A binder for this site on Deferribacter ribosome-binding factor A had to cover hydrophobic side chains on helices, strands and loops while accommodating the arginines and acidic residues between them. Shielding nonpolar surface from water is generally favorable, but burying a charge without a partner is costly.

Target sequence: MEKGYRARRVSELIREELSKLIIYEVKDPLVKSVIITAVKVSNDLSLAKIYFRSYDLEMDLNDVLKGLNRSKGFLRENIKKSLRLKKIPSLEFYIDDVVDEGLKIDNIIKKLHDS

Starting minibinder, 94 residues: MDVVEIGEELLRGPPDKKKFKRFVKRLKKEALRLGVKVAKGKDTKKVLKRLKRLRKVALKVILYRPKASNGEDHRELVKIFDFIARLVKYLESQ

None of these binders was made or assayed, and all structures and binding effects were computed predictions. Each round altered the best design so far, called the reference, and was compared with it. Changed residues belong to the binder, and the partners they touched belong to the target.

## Round 1

Leu32Ala/Ile62Ala/Lys67Thr shortened side chains that had touched target Leu103, Ile35 and Glu16, respectively. The design ranked worse. Thr67 kept Glu16 and removed a positive charge near target Lys20, but neither alanine held a steady contact. Lost hydrophobic packing probably outweighed any electrostatic relief.

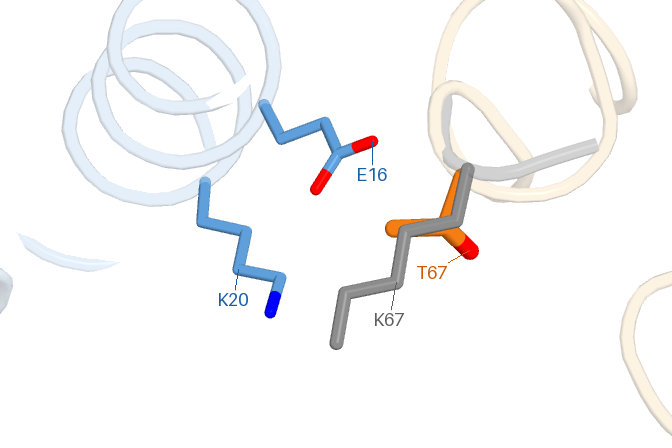
Lys67Thr, with the old side chain gray, the new one orange, and target Glu16 and Lys20 blue. Throughout, dashed lines are the polar contacts of just the one model drawn; some don't hold up in repeat predictions, and the text doesn't count them.

## Round 2

Pro66Ala/Phe83Arg replaced a loop proline lying against Glu16 and Ser19 and a helix 4 ring covering Leu103, Ile105 and Ile108. The pair was predicted to diminish binding. Ala66 retained only its backbone hydrogen bond to Arg15. Arg83 gained hydrogen bonds to the target backbone and a salt bridge to Asp106, though its charge may have suited the hydrophobic patch poorly.

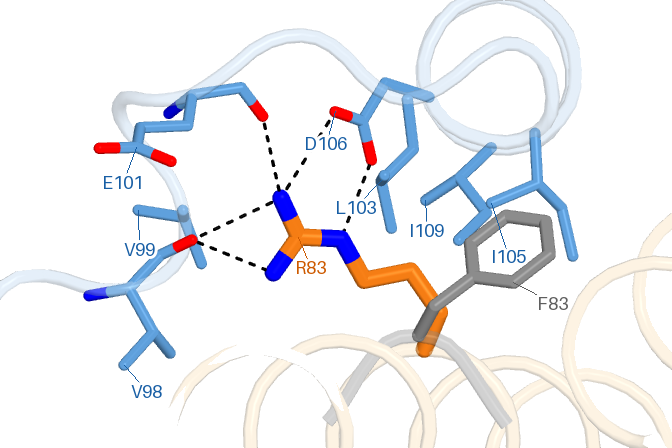
Phe83Arg among target Leu103, Ile105, Asp106 and Ile109.

## Round 3

Before Leu63Ala/Gly71Ala/Lys89Gln, the leucine had touched Tyr55, the glycine backbone had hydrogen-bonded to Glu12, and the lysine had met Leu57 and Glu58. This variant ranked far worse. It could not be placed reliably on the target, so no contacts were available to explain the drop.

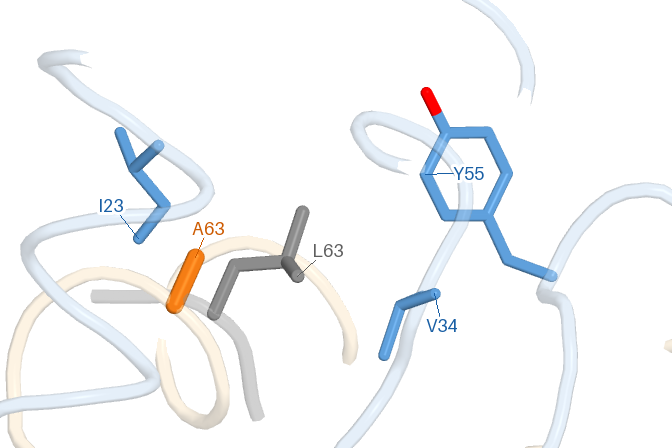
Leu63Ala with target Ile23, Val34 and Tyr55.

## Round 4

Leu32Val/Gly71Lys/Asp82Trp altered the Leu103 contact, the backbone bond to Glu12 and a salt bridge to Arg53. The result was predicted to bind worse. Trp82 lay against Arg53 and Leu57, while Val32 and Lys71 only grazed the target. The lysine may have been ill suited to nearby target Arg8 and Arg15.

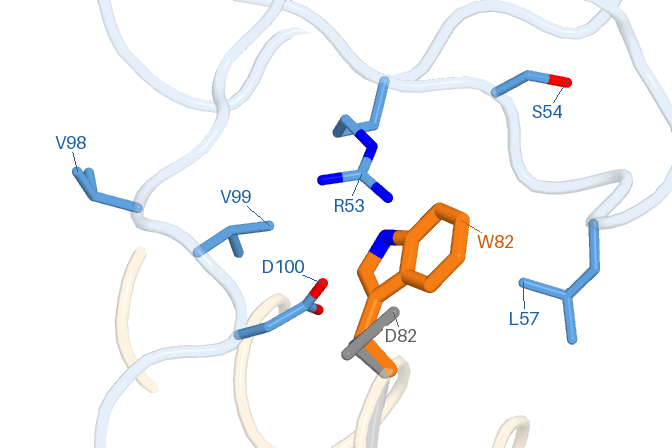
Asp82Trp near target Arg53, Leu57 and Val99.

## Round 5

Leu32Phe/Tyr64Arg/Leu87Met exchanged the residues resting on Leu103, Ile23 and Ile105. The combination ranked worse. Phe32 shifted to Ile108, Met87 stayed on Ile105, and Arg64 scarcely reached Ile23. Trading a ring for a charge beside that isoleucine was one plausible cost.

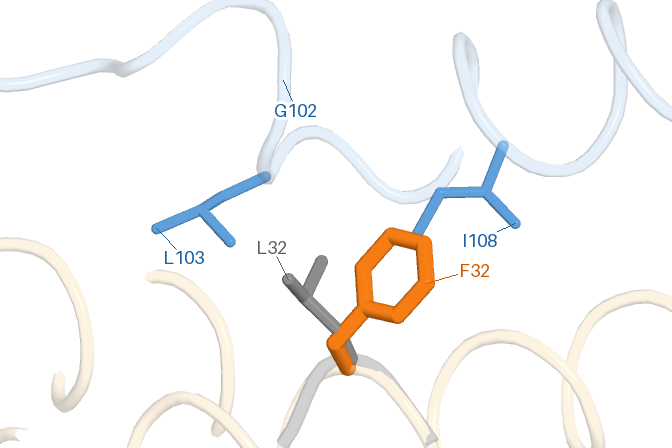
Leu32Phe with target Gly102, Leu103 and Ile108.

## Round 6

Ile62Met/Leu87Ala changed side chains that had contacted Ile35 and Ile105. Predicted binding diminished. Met62 still reached Ile35, but binder Phe81 no longer did, and Ala87 had no stable partner. Thinner coverage of either target isoleucine could have been responsible.

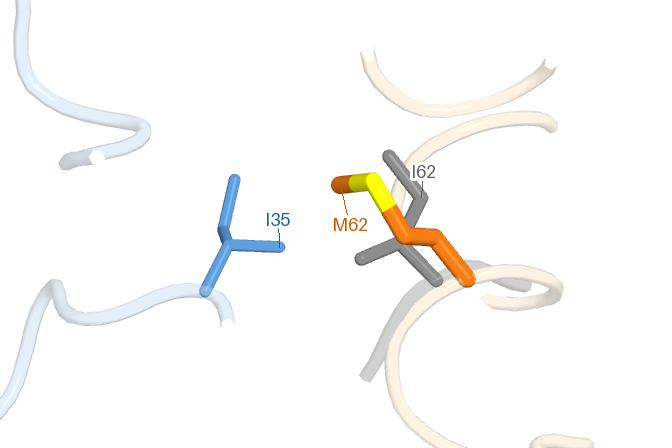
Ile62Met beside target Ile35.

## Round 7

Leu63Ala/Phe83Asn replaced the leucine on Tyr55 and the ring over Leu103, Ile105 and Ile108. The design ranked far worse, with no dependable model of the complex. Removing hydrophobic bulk from two patches at once may have left too little to hold it.

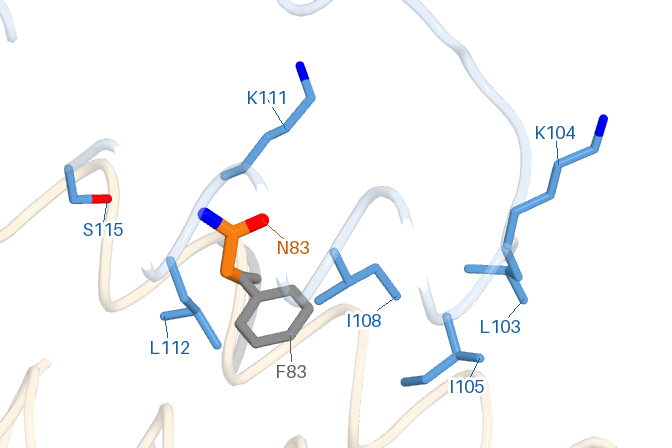
Phe83Asn with target Leu103, Ile105 and Ile108.

## Round 8

Leu63Ile/Arg86Met reshaped the side chain on Tyr55 and replaced an arginine that touched Leu57 near the like-charged Arg53. It was predicted to bind far worse, and its position on the target was uncertain. Every change to Leu63 had ended this way, suggesting that its shape mattered, although it was never changed alone.

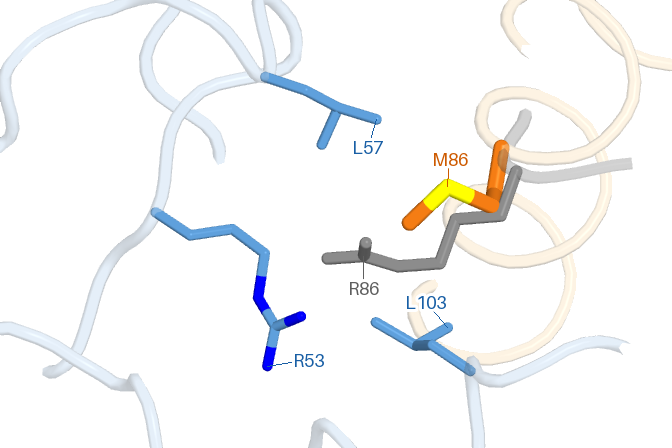
Arg86Met near target Arg53, Leu57 and Leu103.

## Round 9

Lys79Ile/Leu87Thr, both in helix 4, changed a lysine that skimmed Val98, Asp100 and Leu103 and the leucine on Ile105. The design ranked better and became the reference. Ile79 made only light contact, and Thr87 kept Ile105. Binder Val38 also reached Ile105, and binder Arg86 no longer sat near Arg53, so the benefit may have been indirect.

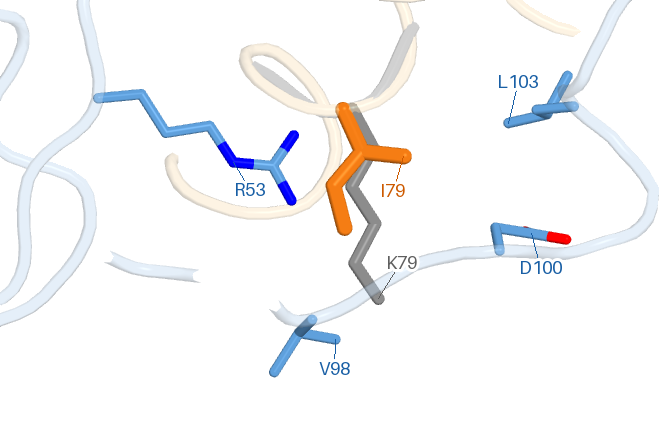
Lys79Ile among target Arg53, Val98, Asp100 and Leu103.

## Round 10

Ala39Val/Val57Ile/Val78Ile enlarged an alanine against Ile108, Ile109 and Leu112, a valine without a steady partner, and a valine on Ile35 and Thr37. The added bulk was predicted to diminish binding. Val39 gained Ile105 and Ile78 kept its partners, but binder His74 lost hydrogen bonds to Arg15 and the Ile36 backbone, perhaps through crowding.

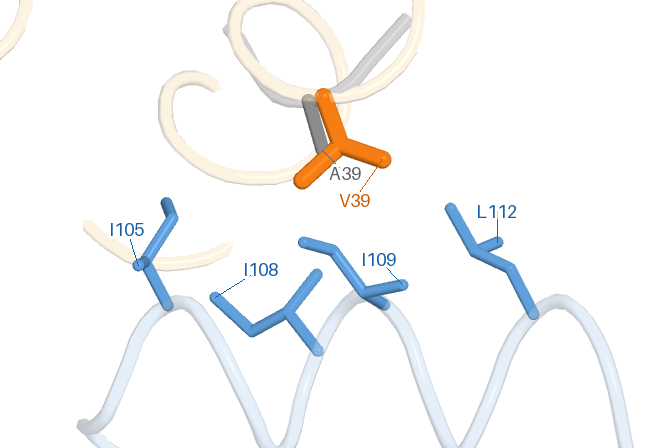
Ala39Val with target Ile105, Ile108, Ile109 and Leu112.

## Round 11

In Lys67Phe/Arg75Tyr/Val78Ile, the lysine had touched Glu16, the arginine had formed a salt bridge with Asp96, and the valine had met Ile35 and Thr37. The variant ranked worse. Phe67 added Lys20, Tyr75 hydrogen-bonded to Asp96, and Ile78 added Arg53. Binder His74 again lost its bond to Ile36, hinting that the shared Val78Ile disturbed it.

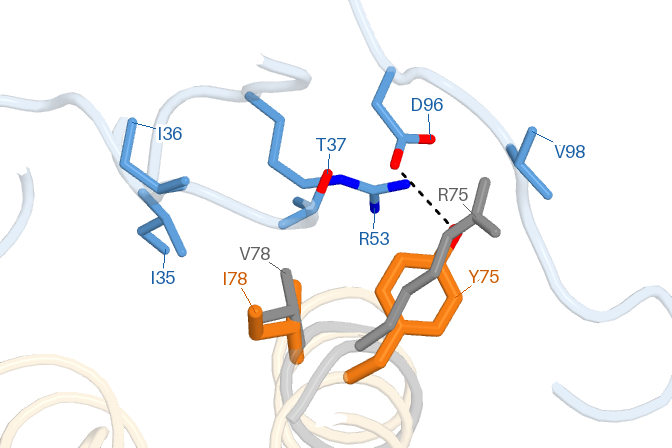
Arg75Tyr and Val78Ile near target Ile35, Thr37, Arg53 and Asp96.

## Round 12

Leu59Val/Pro66Trp shortened a helix 3 residue on Tyr55 and enlarged the loop residue beside Arg15, Glu16 and Ser19. Predicted binding was far worse. Val59 kept Tyr55 and Trp66 reached Lys20, but both position 66 and binder His74 lost their hydrogen bonds to Arg15. Proline's rigidity may have organized this region.

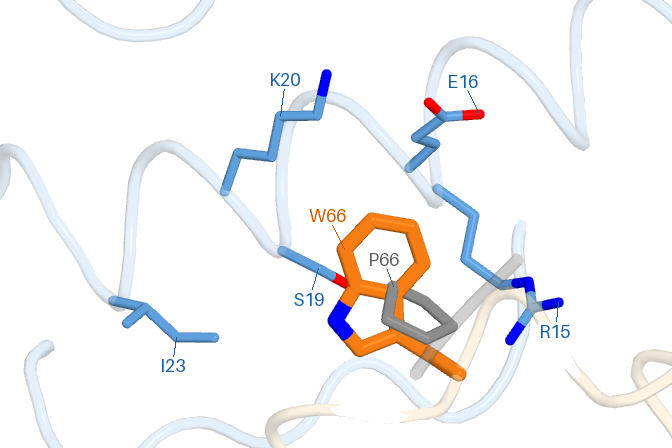
Pro66Trp beside target Arg15, Glu16, Ser19 and Lys20.

## Round 13

Leu59Ala/Lys67Ala/Ile79Lys trimmed the residues on Tyr55 and Glu16 and restored lysine at a position in light contact with Arg53, Asp100 and Leu103. The design ranked far worse. Ala67 still touched Glu16 and Lys79 met Val98 and Asp100, whereas Ala59 lost Tyr55, a likely contributor to the drop.

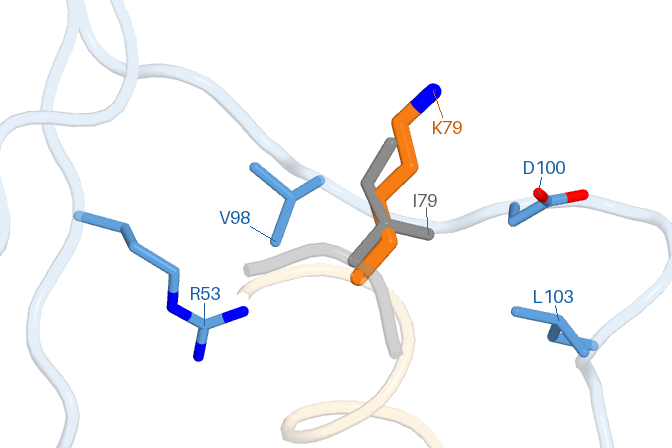
Ile79Lys among target Arg53, Val98, Asp100 and Leu103.

## Round 14

Gly71Asn/Arg75Tyr changed a glycine that now only brushed Arg15 and Thr37 and the arginine on Asp96 and Val98. The pair was predicted to boost binding and was carried forward. Asn71 hydrogen-bonded to Ser11 and Arg15, Tyr75 rested on Thr37, and binder Glu72 gained a salt bridge to Arg8. A neutral amide may have suited this polar patch better than alanine or lysine. Arg75Tyr had also appeared in round 11, so its own contribution was unclear.

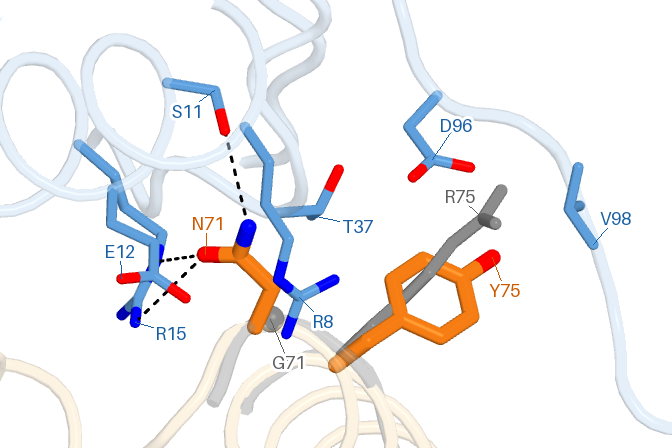
Arg75Tyr and Gly71Asn with target Ser11, Arg15, Thr37 and Asp96.

## Round 15

Val36Ala/Asp82Leu/Arg86Lys altered a marginal contact with Ile108 and Leu112, the salt bridge to Arg53, and a contact with Leu57. This design ranked better and became the reference. Ala36 remained marginal, Leu82 lay against Arg53 and Val99, and Lys86 paired with Asp100 despite nearby Arg53. Binder Tyr75 gained packing against target Ala38, Asp96 and Val99. Broader packing and the new charge pair plausibly repaid the lost bridge.

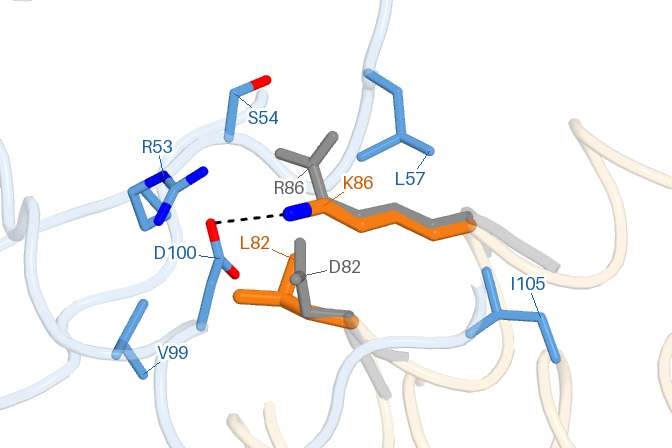
Asp82Leu and Arg86Lys near target Arg53, Leu57, Val99 and Asp100.

## Round 16

Ile62Leu/Tyr75Met replaced an isoleucine on Ile35 and a tyrosine that covered Thr37, Ala38 and Val99 while hydrogen-bonding to Asp96. The variant was predicted to bind worse. Leu62 kept Ile35, but Met75 merely grazed Thr37 and Val98. A flexible thioether probably could not replace both ring and hydroxyl.

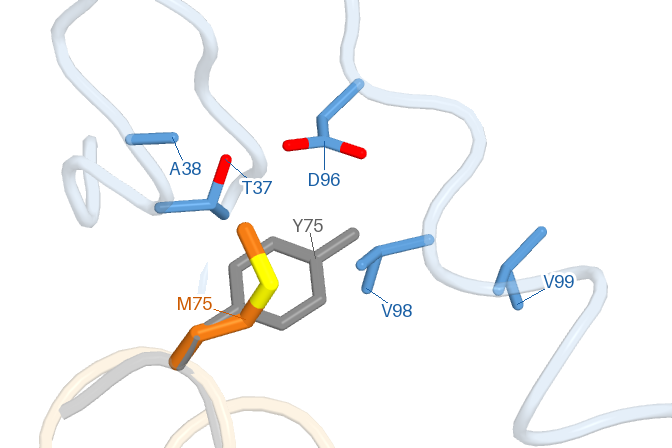
Tyr75Met with target Thr37, Ala38, Asp96 and Val99.

## Round 17

Leu59Arg/Leu82Gln exchanged two leucines, one on Tyr55 and the other on Arg53 and Val99. The result ranked far worse. Arg59 still met Tyr55, while Gln82 made only glancing contacts and binder Lys40 lost Leu112. Both changed sites may have preferred nonpolar side chains.

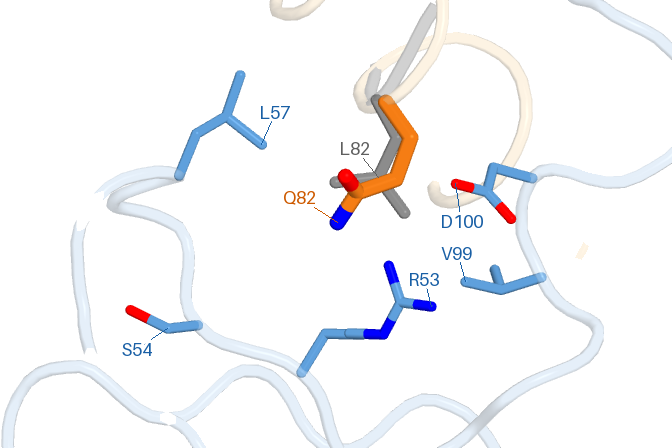
Leu82Gln near target Arg53, Leu57 and Val99.

## The final design and the target's preferences

The round 15 design was the best overall and ranked far better than the start. It carried Val36Ala/Gly71Asn/Arg75Tyr/Lys79Ile/Asp82Leu/Arg86Lys/Leu87Thr.

Final sequence: MDVVEIGEELLRGPPDKKKFKRFVKRLKKEALRLGAKVAKGKDTKKVLKRLKRLRKVALKVILYRPKASNNEDHYELVIIFLFIAKTVKYLESQ

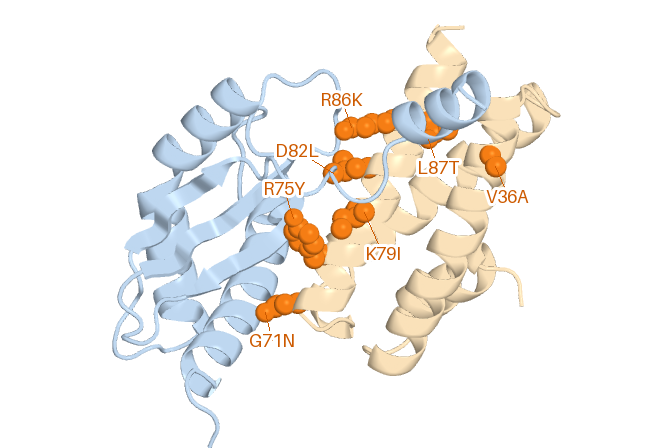
The final complex, with the target pale blue, the binder pale orange, and side chains differing from the start as orange spheres.

Because changes always came in groups, preferences at single positions remained inferences. The predictions favored hydrophobic coverage of two regions. Binder Leu59, Ile62, Leu63, Val78 and Phe81 gathered around target Ile35 and Tyr55, while binder Ala39, Ile79, Phe83 and Thr87 met the nonpolar residues from target Val99 to Leu112.

Around target Arg15, they favored hydrogen-bond partners: the Pro66 backbone, Ser69, Asn71 and His74 of the binder. The best model also had a tyrosine at binder position 75, offering both a ring and a hydroxyl, a leucine at 82 against target Arg53 and Val99, and a lysine at 86 beside target Asp100.

The predictions disfavored designs that replaced binder Leu32, Leu59, Leu63 or Pro66, made position 83 polar, or enlarged position 78. Additional contacts were not enough when they came with lost hydrophobic packing or broken hydrogen bonds from binder His74.